The site in question, on a ferric uptake regulation protein from Burkholderiaceae, mixes greasy leucine and valine side chains with histidines, charged groups and exposed loop backbone. A binder has to cover the nonpolar surface without leaving polar groups cut off from water and unpaired.

The target sequence is: MRPTSSRVAVLHLFHEFPHEHMTADQVFRRVPPETEQCSLASVYRALAQLLDAGLITSAWIGEQRVVYELNRGTRHSHLVCSDCGTICDIDDNALESQHAAIAAAREFRYASASLVIFGRCAQCEASLDSAVRRAGAPHGVDRRA

The starting design, a 63-residue minibinder, is: MKLSEDELKVIAIIVEKMKLIEPGASDDEVVRRIRKLAALFFGDDDDELVEYVLKEFREAVKR

The predicted pose of the binder on its target:
């Protein structure tokens, strides 16, 4: 088997996982180990080339990180869990209408918008509730199976 | 033309991206974009490859 270039390996990764959002570090850890000259620097170069070609898009998910995803022809806003980093796409027509209305009120011709909403996902909320219950649970209440 | 499995996958991805091009793009515009995308991965100004990708794109659009 011939070595796959970083550009091809990165592209195939996004094609295999078309709905995932990945940081450059996550891409680096997930490209096949047989990838030719696989380094974090080569991954950043590949991401830049794929972005320039329009094959992937990027999104800021806070001041700390940029994530990349396959360009499926639409741009999404995002929900981000501050605890676990789970990213959900938002495709909401009412939200787009509000963005357009804001632009129009300032006499801008609306082109596009990108919004990030931070919160805590239900899974992280459930985990927090479980930790609180364990810390406070009275010992001696036995519910024998 | 002899293409590896990885190269065929790249071509398939290029074809899918081309389907996002604006309706009514001229044939010259389509060829230009295919040539640019193909050069990114294959490194050559290869007319045979460009024509292969163009053929695959036209087949995909007819479906």
């Amino acid at each position: 088997m011939r070595p796959t270039s970083s550009r091809v390996a990165v592209l195939h990764l996004f094609h295999e996982f078309p709905h995932e959002h990945m940081t450059a570090d996550q891409v680096f850890r997930r490209v096949p180990p047989e990838t030719e000259q696989c380094s974090l620097a080569s991954v950043y170069r590949a991401l830049a080339q794929l972005l320039d070609a329009g094959l992937i898009t990027s999104a800021w998910i806070g001041e700390q990180r940029v994530v990349y995803e396959l360009n499926r022809g639409t741009r999404h806003s995002h929900l981000v869990c501050s605890d676990c980093g789970t990213i959900c796409d938002i495709d909401d027509n009412a939200l787009e209408s509000q963005h357009a209305a804001i632009a129009a009120a300032r006499e801008f011709r609306y082109a596009s918008a990108s919004l990030v909403i931070f919160g805590r996902c239900a899974q992280c909320e459930a985990s927090l509730d479980s930790a609180v219950r364990r810390a406070g649970a009275p010992h001696g209440v036995d519910r024998r199976a | 033309m002899k293409l590896s499995e990885d190269e065929l996958k790249v071509i398939a991805i290029i074809v899918e991206k081309m389907k996002l091009i604006e309706p009514g793009a001229s044939d010259d515009e389509v060829v230009r974009r295919i040539r640019k995308l193909a050069a990114l991965f294959f490194g050559d100004d290869d007319d045979e490859l460009v024509e292969y990708v163009l053929k695959e794109f036209r087949e995909a659009v007819k479906r």

All structures and binding changes described here come from a computational model, not from measurement.

At the start, the binder's first helix lays V10 on the target's V8, I13 on its L11 and H15, and K17 on its L55. From the second helix, L37 meets the target's L55, L40 meets its R7 and Q49, and F41 sits among its R7, V8, L11, L50 and L55. Every change is made in the binder, and each mutant is built on and compared with the best design so far.

The first mutant combines I13M and P23R. Binding-wise, it is predicted to be impaired. I13 lies against the target's L11 and H15, while loop residue P23 has no steady contact. The mutant has no reliable pose, and either change could be responsible.

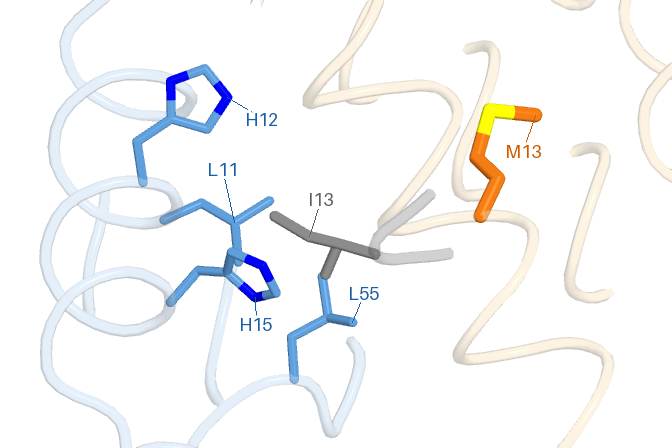
I13M laid onto the earlier design's pose near target L11, H12, H15 and L55, with the old side chain gray, the new one orange and the target's residues blue. Throughout, dashed lines are the polar contacts of just the one model drawn; only those that persist from model to model count as bonds in the text.

According to the prediction, L20Q with L37V makes the binder worse at holding the target. L20 grazes the target's N71–G73 loop, and L37 rests on its L55. Adding polarity at one and shortening the other may thin the nonpolar cover, though the model cannot place this mutant with confidence.

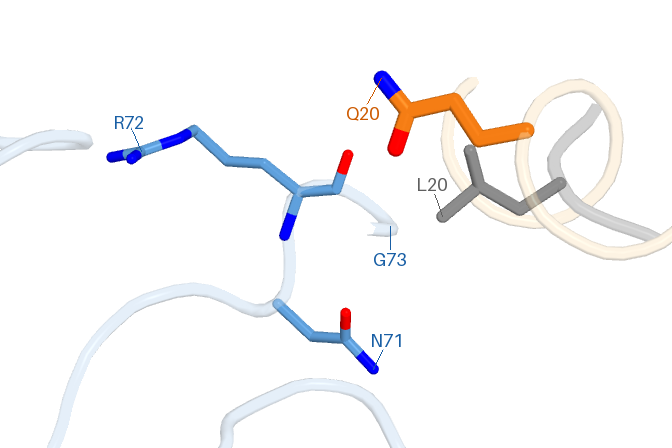
L20Q laid onto the earlier pose, beside target N71, R72 and G73.

The expected effect of K17R is that binding gets stronger. Lysine touches the target's L55 and hydrogen-bonds to its G54 backbone. Arginine keeps L55, reaches the target's L70 and bonds to its N71 backbone instead. The longer side chain seems to span this patch better, and K17R joins the best design so far.

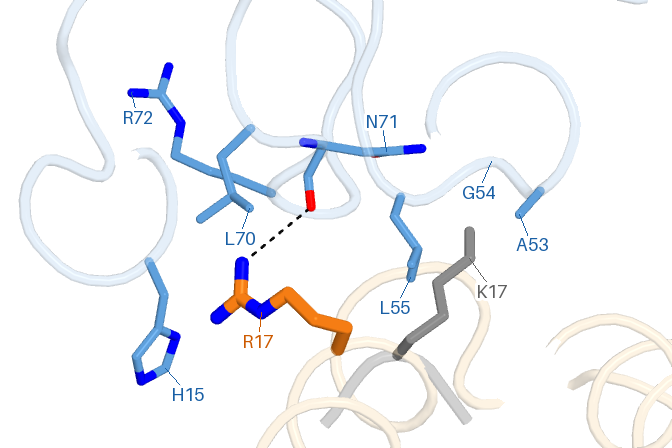
K17R with target G54, L55, L70 and N71.

The L40F mutant is predicted to have impaired binding. Phenylalanine keeps leucine's contacts with the target's R7 and Q49, adds its A46 and makes a backbone hydrogen bond to R7, while the binder's L37 picks up the target's A53. These added contacts do not explain the loss.

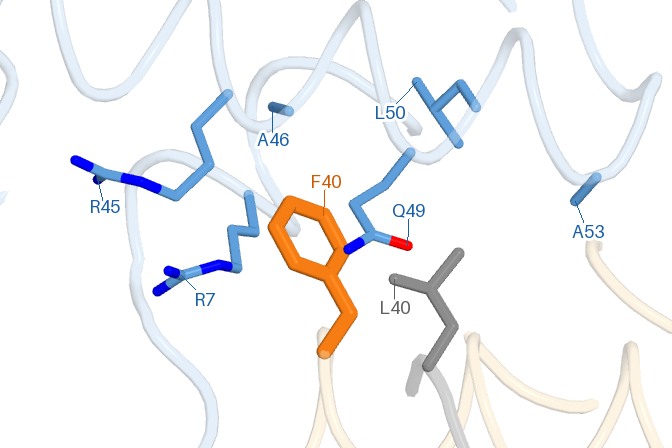
L40F with target R7, A46 and Q49.

In the model, R17A with L20Y leaves the binder far worse at holding the target. No dependable pose emerges. Alanine presumably cannot reach the target's L55 and L70 as arginine does, but tyrosine also adds bulk near its R72 and G73, so the blame cannot be assigned.

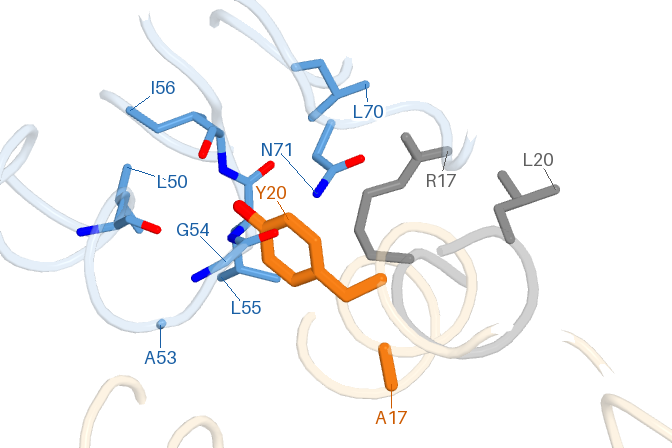
R17A and L20Y laid onto the earlier pose, near target L55, L70 and N71.

The computed effect of L40A is weaker binding. Leucine lies along the target's R7 and Q49, whose side chains offer nonpolar carbon below their polar tips. The mutant's placement is uncertain, but a lone methyl group probably covers too little of that surface.

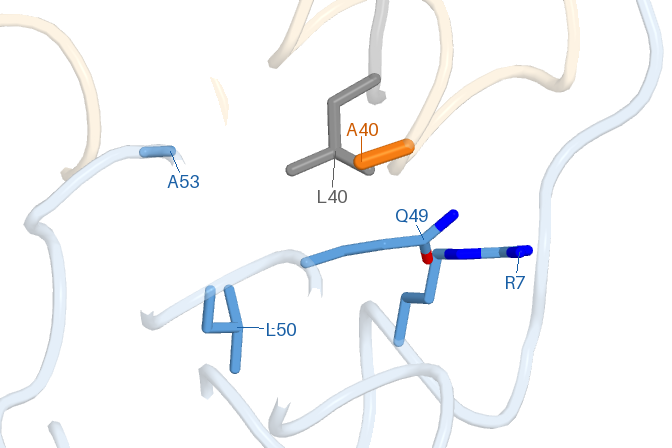
L40A with target R7 and Q49.

With R33P and K36R together, predicted binding is severely impaired. R33 hydrogen-bonds to the target's A53 backbone, and K36 engages its D52 through a salt bridge and a backbone hydrogen bond. The mutant finds no convincing pose. Arginine preserves the charge at 36, whereas proline removes a donor and tends to distort helices, making it the more natural suspect.

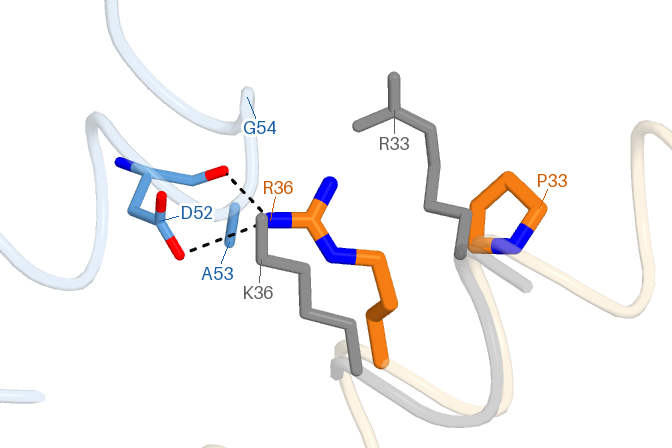
R33P and K36R with target D52, A53 and G54.

According to the prediction, I21Y makes the binder worse at holding the target. Tyrosine keeps isoleucine's contact with the target's N71 and adds a hydrogen bond to its G54 backbone. The contacts leave the drop unexplained, a reminder that a new hydrogen bond need not be a net gain.

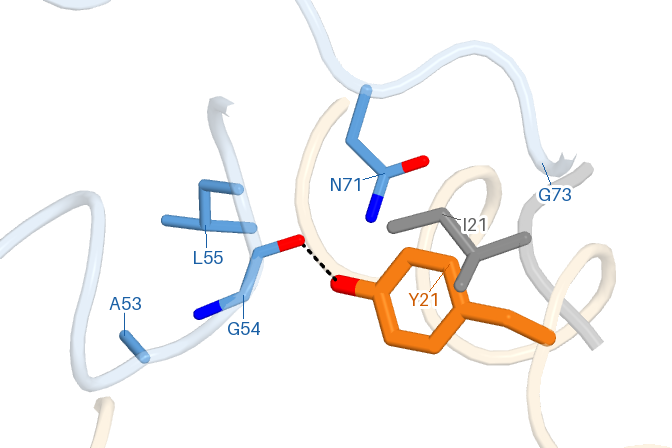
I21Y with target G54 and N71.

The expected effect of E16D with R33P is that binding gets weaker. Aspartate loses glutamate's glancing touch on the target's H15, and proline loses the bond to its A53. The binder's R17 also releases the target's N71, although L20 settles onto its R72. The lost hydrogen bonds plausibly matter, but neither change is isolated.

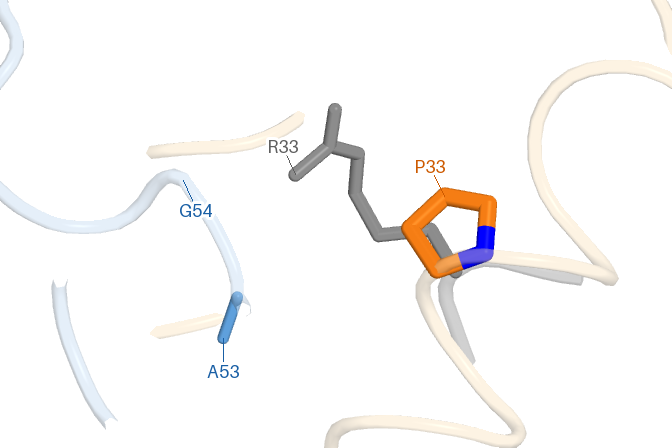
R33P beside target A53 and G54.

Binding-wise, the mutant carrying R17Y and L40F is predicted to be greatly impaired. Rings replace the arginine on the target's L55 and L70 and the leucine on its R7 and Q49, and no trustworthy pose results. L40F alone costs less, suggesting that tyrosine adds to the damage.

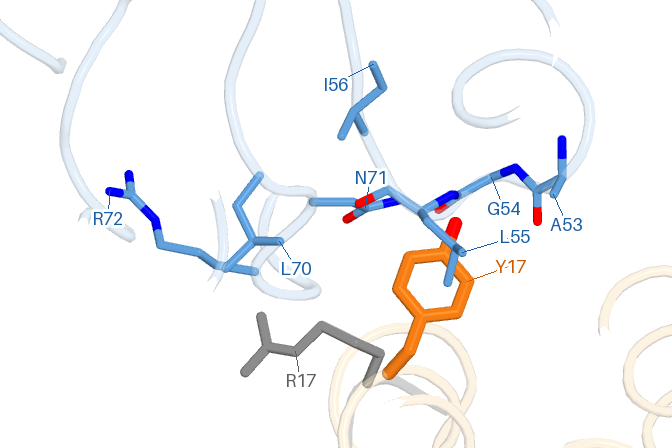
R17Y laid onto the earlier pose, near target L55, L70 and N71.

The model finds that R17E with L37M makes the binder worse at holding the target. Both original residues touch the target's L55, and the new arrangement is unresolved. Glutamate would bring a negative charge close to leucines and could not donate arginine's hydrogen bond, though methionine may contribute too.

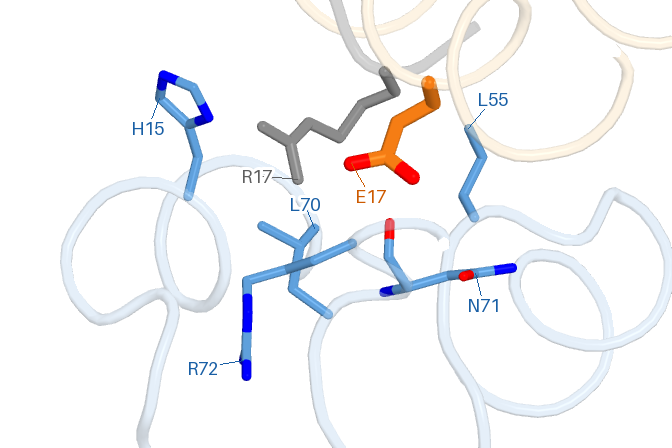
R17E with target L55, L70 and N71.

The predicted effect of I13F is much weaker binding. Isoleucine fits among the target's L11, H12 and H15, whereas the mutant cannot be docked with confidence. Both residues are hydrophobic, so the broad, rigid ring is probably the wrong shape for this space.

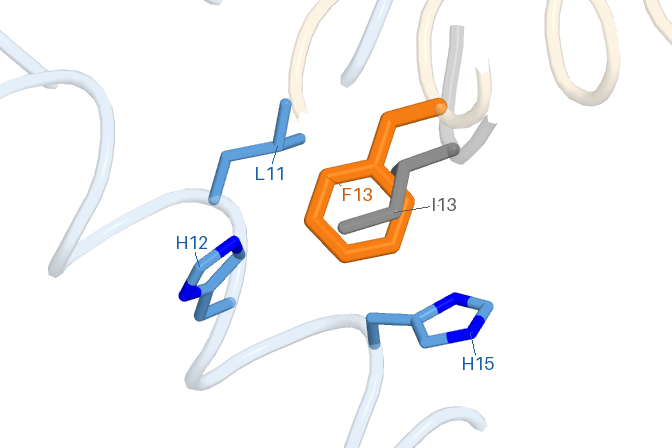
I13F with target L11, H12 and H15.

For V10W with E16H, computed binding is badly impaired. V10 rests on the target's V8, and E16 only brushes its H15. The pose becomes uncertain. Tryptophan could well crowd a spot that valine fills, but its effect cannot be separated from the histidine's.

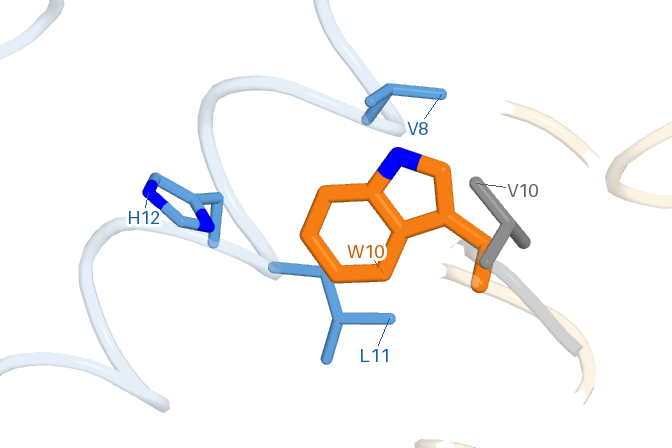
V10W with target V8, L11 and H12.

According to the prediction, D6N with F41L makes the binder no better or worse at holding the target. N6 just grazes the target's T4, and L41 keeps its L11 and L55 but gives up its R7 and L50. The binder shifts: V10 leaves the target's V8, R17 trades its L70 and N71 for G54, and L20 meets its R72. Gains and losses seem to cancel, and neither change is kept.

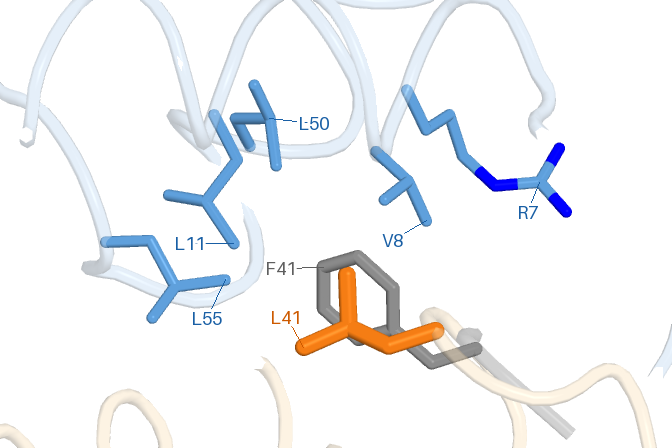
F41L with target R7, L11, L50 and L55.

The expected effect of I21N with L40F is that binding gets far weaker. No clear pose remains. The loss exceeds that of L40F alone, so swapping isoleucine's nonpolar contact with the target's N71 for a small polar amide probably carries its own cost.

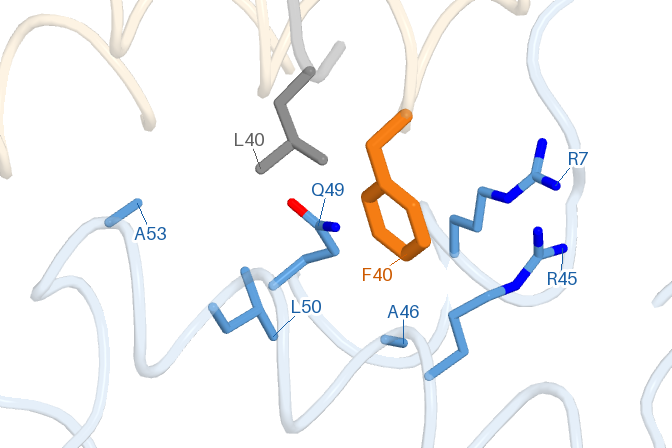
L40F with target R7, A46 and Q49.

Binding-wise, the R17N mutant is predicted to be impaired. Asparagine still touches the target's L55 but loses arginine's contact with its L70 and the bond to its N71 backbone. A short, polar side chain appears to cover this patch poorly.

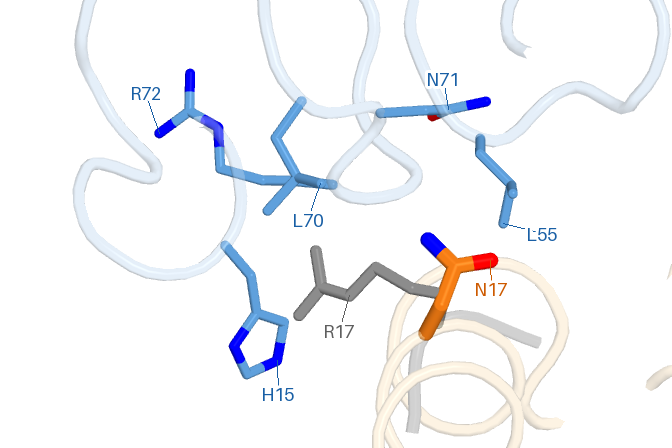
R17N with target L55, L70 and N71.

In the model, L40Y with F41L makes the binder worse at holding the target. These neighbors normally cover the target's R7, L11, Q49, L50 and L55, and the mutant has no secure pose. Since F41L is tolerated alongside D6N and phenylalanine at 40 is unfavorable, suspicion falls on the tyrosine.

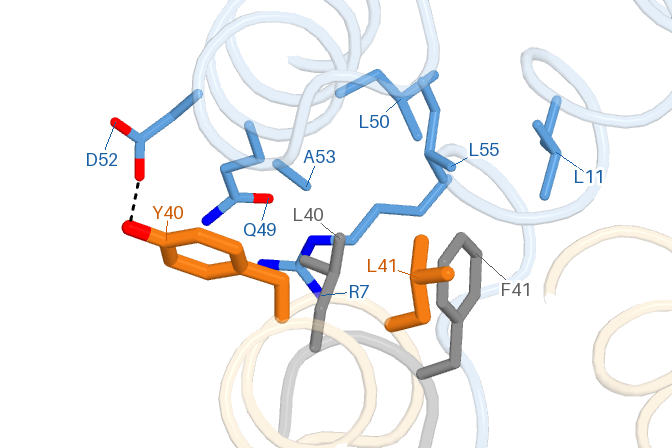
L40Y and F41L with target R7, L11, Q49, L50 and L55.

The computed effect of I13M with G24N is stronger binding. Methionine meets the same target residues as isoleucine, L11, H12 and H15, and loop position 24 has no steady contact before or after. The binder's R17 now lies against the target's H15 and hydrogen-bonds to it. Flexible methionine may allow a closer fit, but it also appears in the unfavorable P23R pairing, so the credit is uncertain. Both changes enter the best design so far.

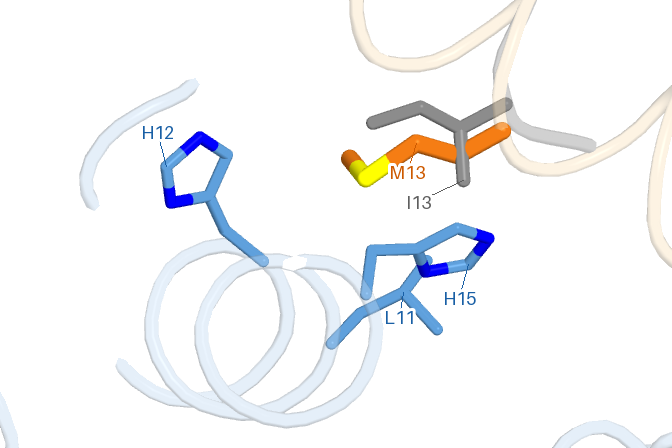
I13M with target L11, H12 and H15.

Predicted binding is improved in the R17I mutant. Isoleucine gives up arginine's hydrogen bonds to the target's H15 and N71, keeps contact with its H15, L55 and L70, and adds its L11. The binder's L20 also gains the target's R72, and K36 its A53. Nonpolar coverage thus seems to matter more here than hydrogen bonding, which also fits arginine doing better than lysine and asparagine. The change is kept.

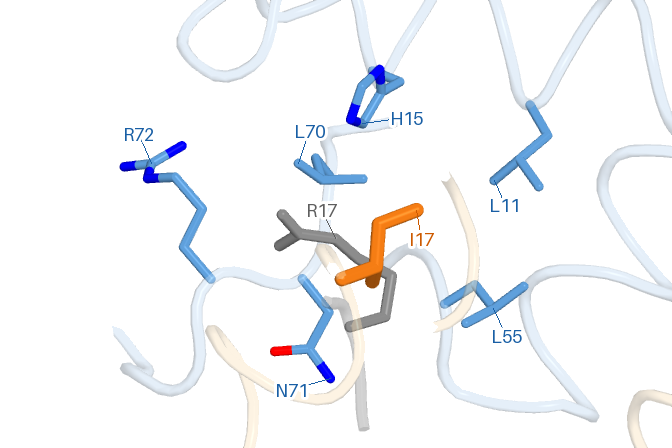
R17I with target L11, H15, L55 and L70.

The best design overall carries I13M, R17I and G24N. It has a confidently modelled interface and is predicted to bind far better than the start.

Its sequence is: MKLSEDELKVIAMIVEIMKLIEPNASDDEVVRRIRKLAALFFGDDDDELVEYVLKEFREAVKR

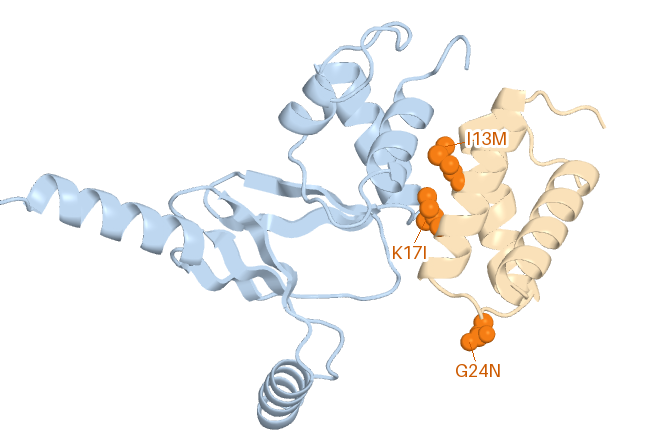
The final complex, with the target pale blue, the binder pale orange and the side chains that differ from the start as orange spheres.

For this target, the predictions favor a well-fitted hydrophobic center. Binder position 17 does best with isoleucine, covering the target's L11, H15, L55 and L70, and position 13 suits methionine or isoleucine against its L11, H12 and H15. Around them, the favored design keeps V10 on the target's V8, L37 on its L55, L40 along its R7 and Q49, and F41 among its leucines, although leucine at 41 is tolerated in one pairing. At the rim, L20 and I21 lie on the target's R72 and N71, while positively charged R33 and K36 pair with its A53 backbone and D52.

The predictions disfavor aromatic rings at 13, 21 and 40, alanine at 40 and a short polar residue at 17. On the weaker evidence of paired changes, they also argue against tryptophan at 10, alanine, glutamate or tyrosine at 17, asparagine at 21 and proline at 33.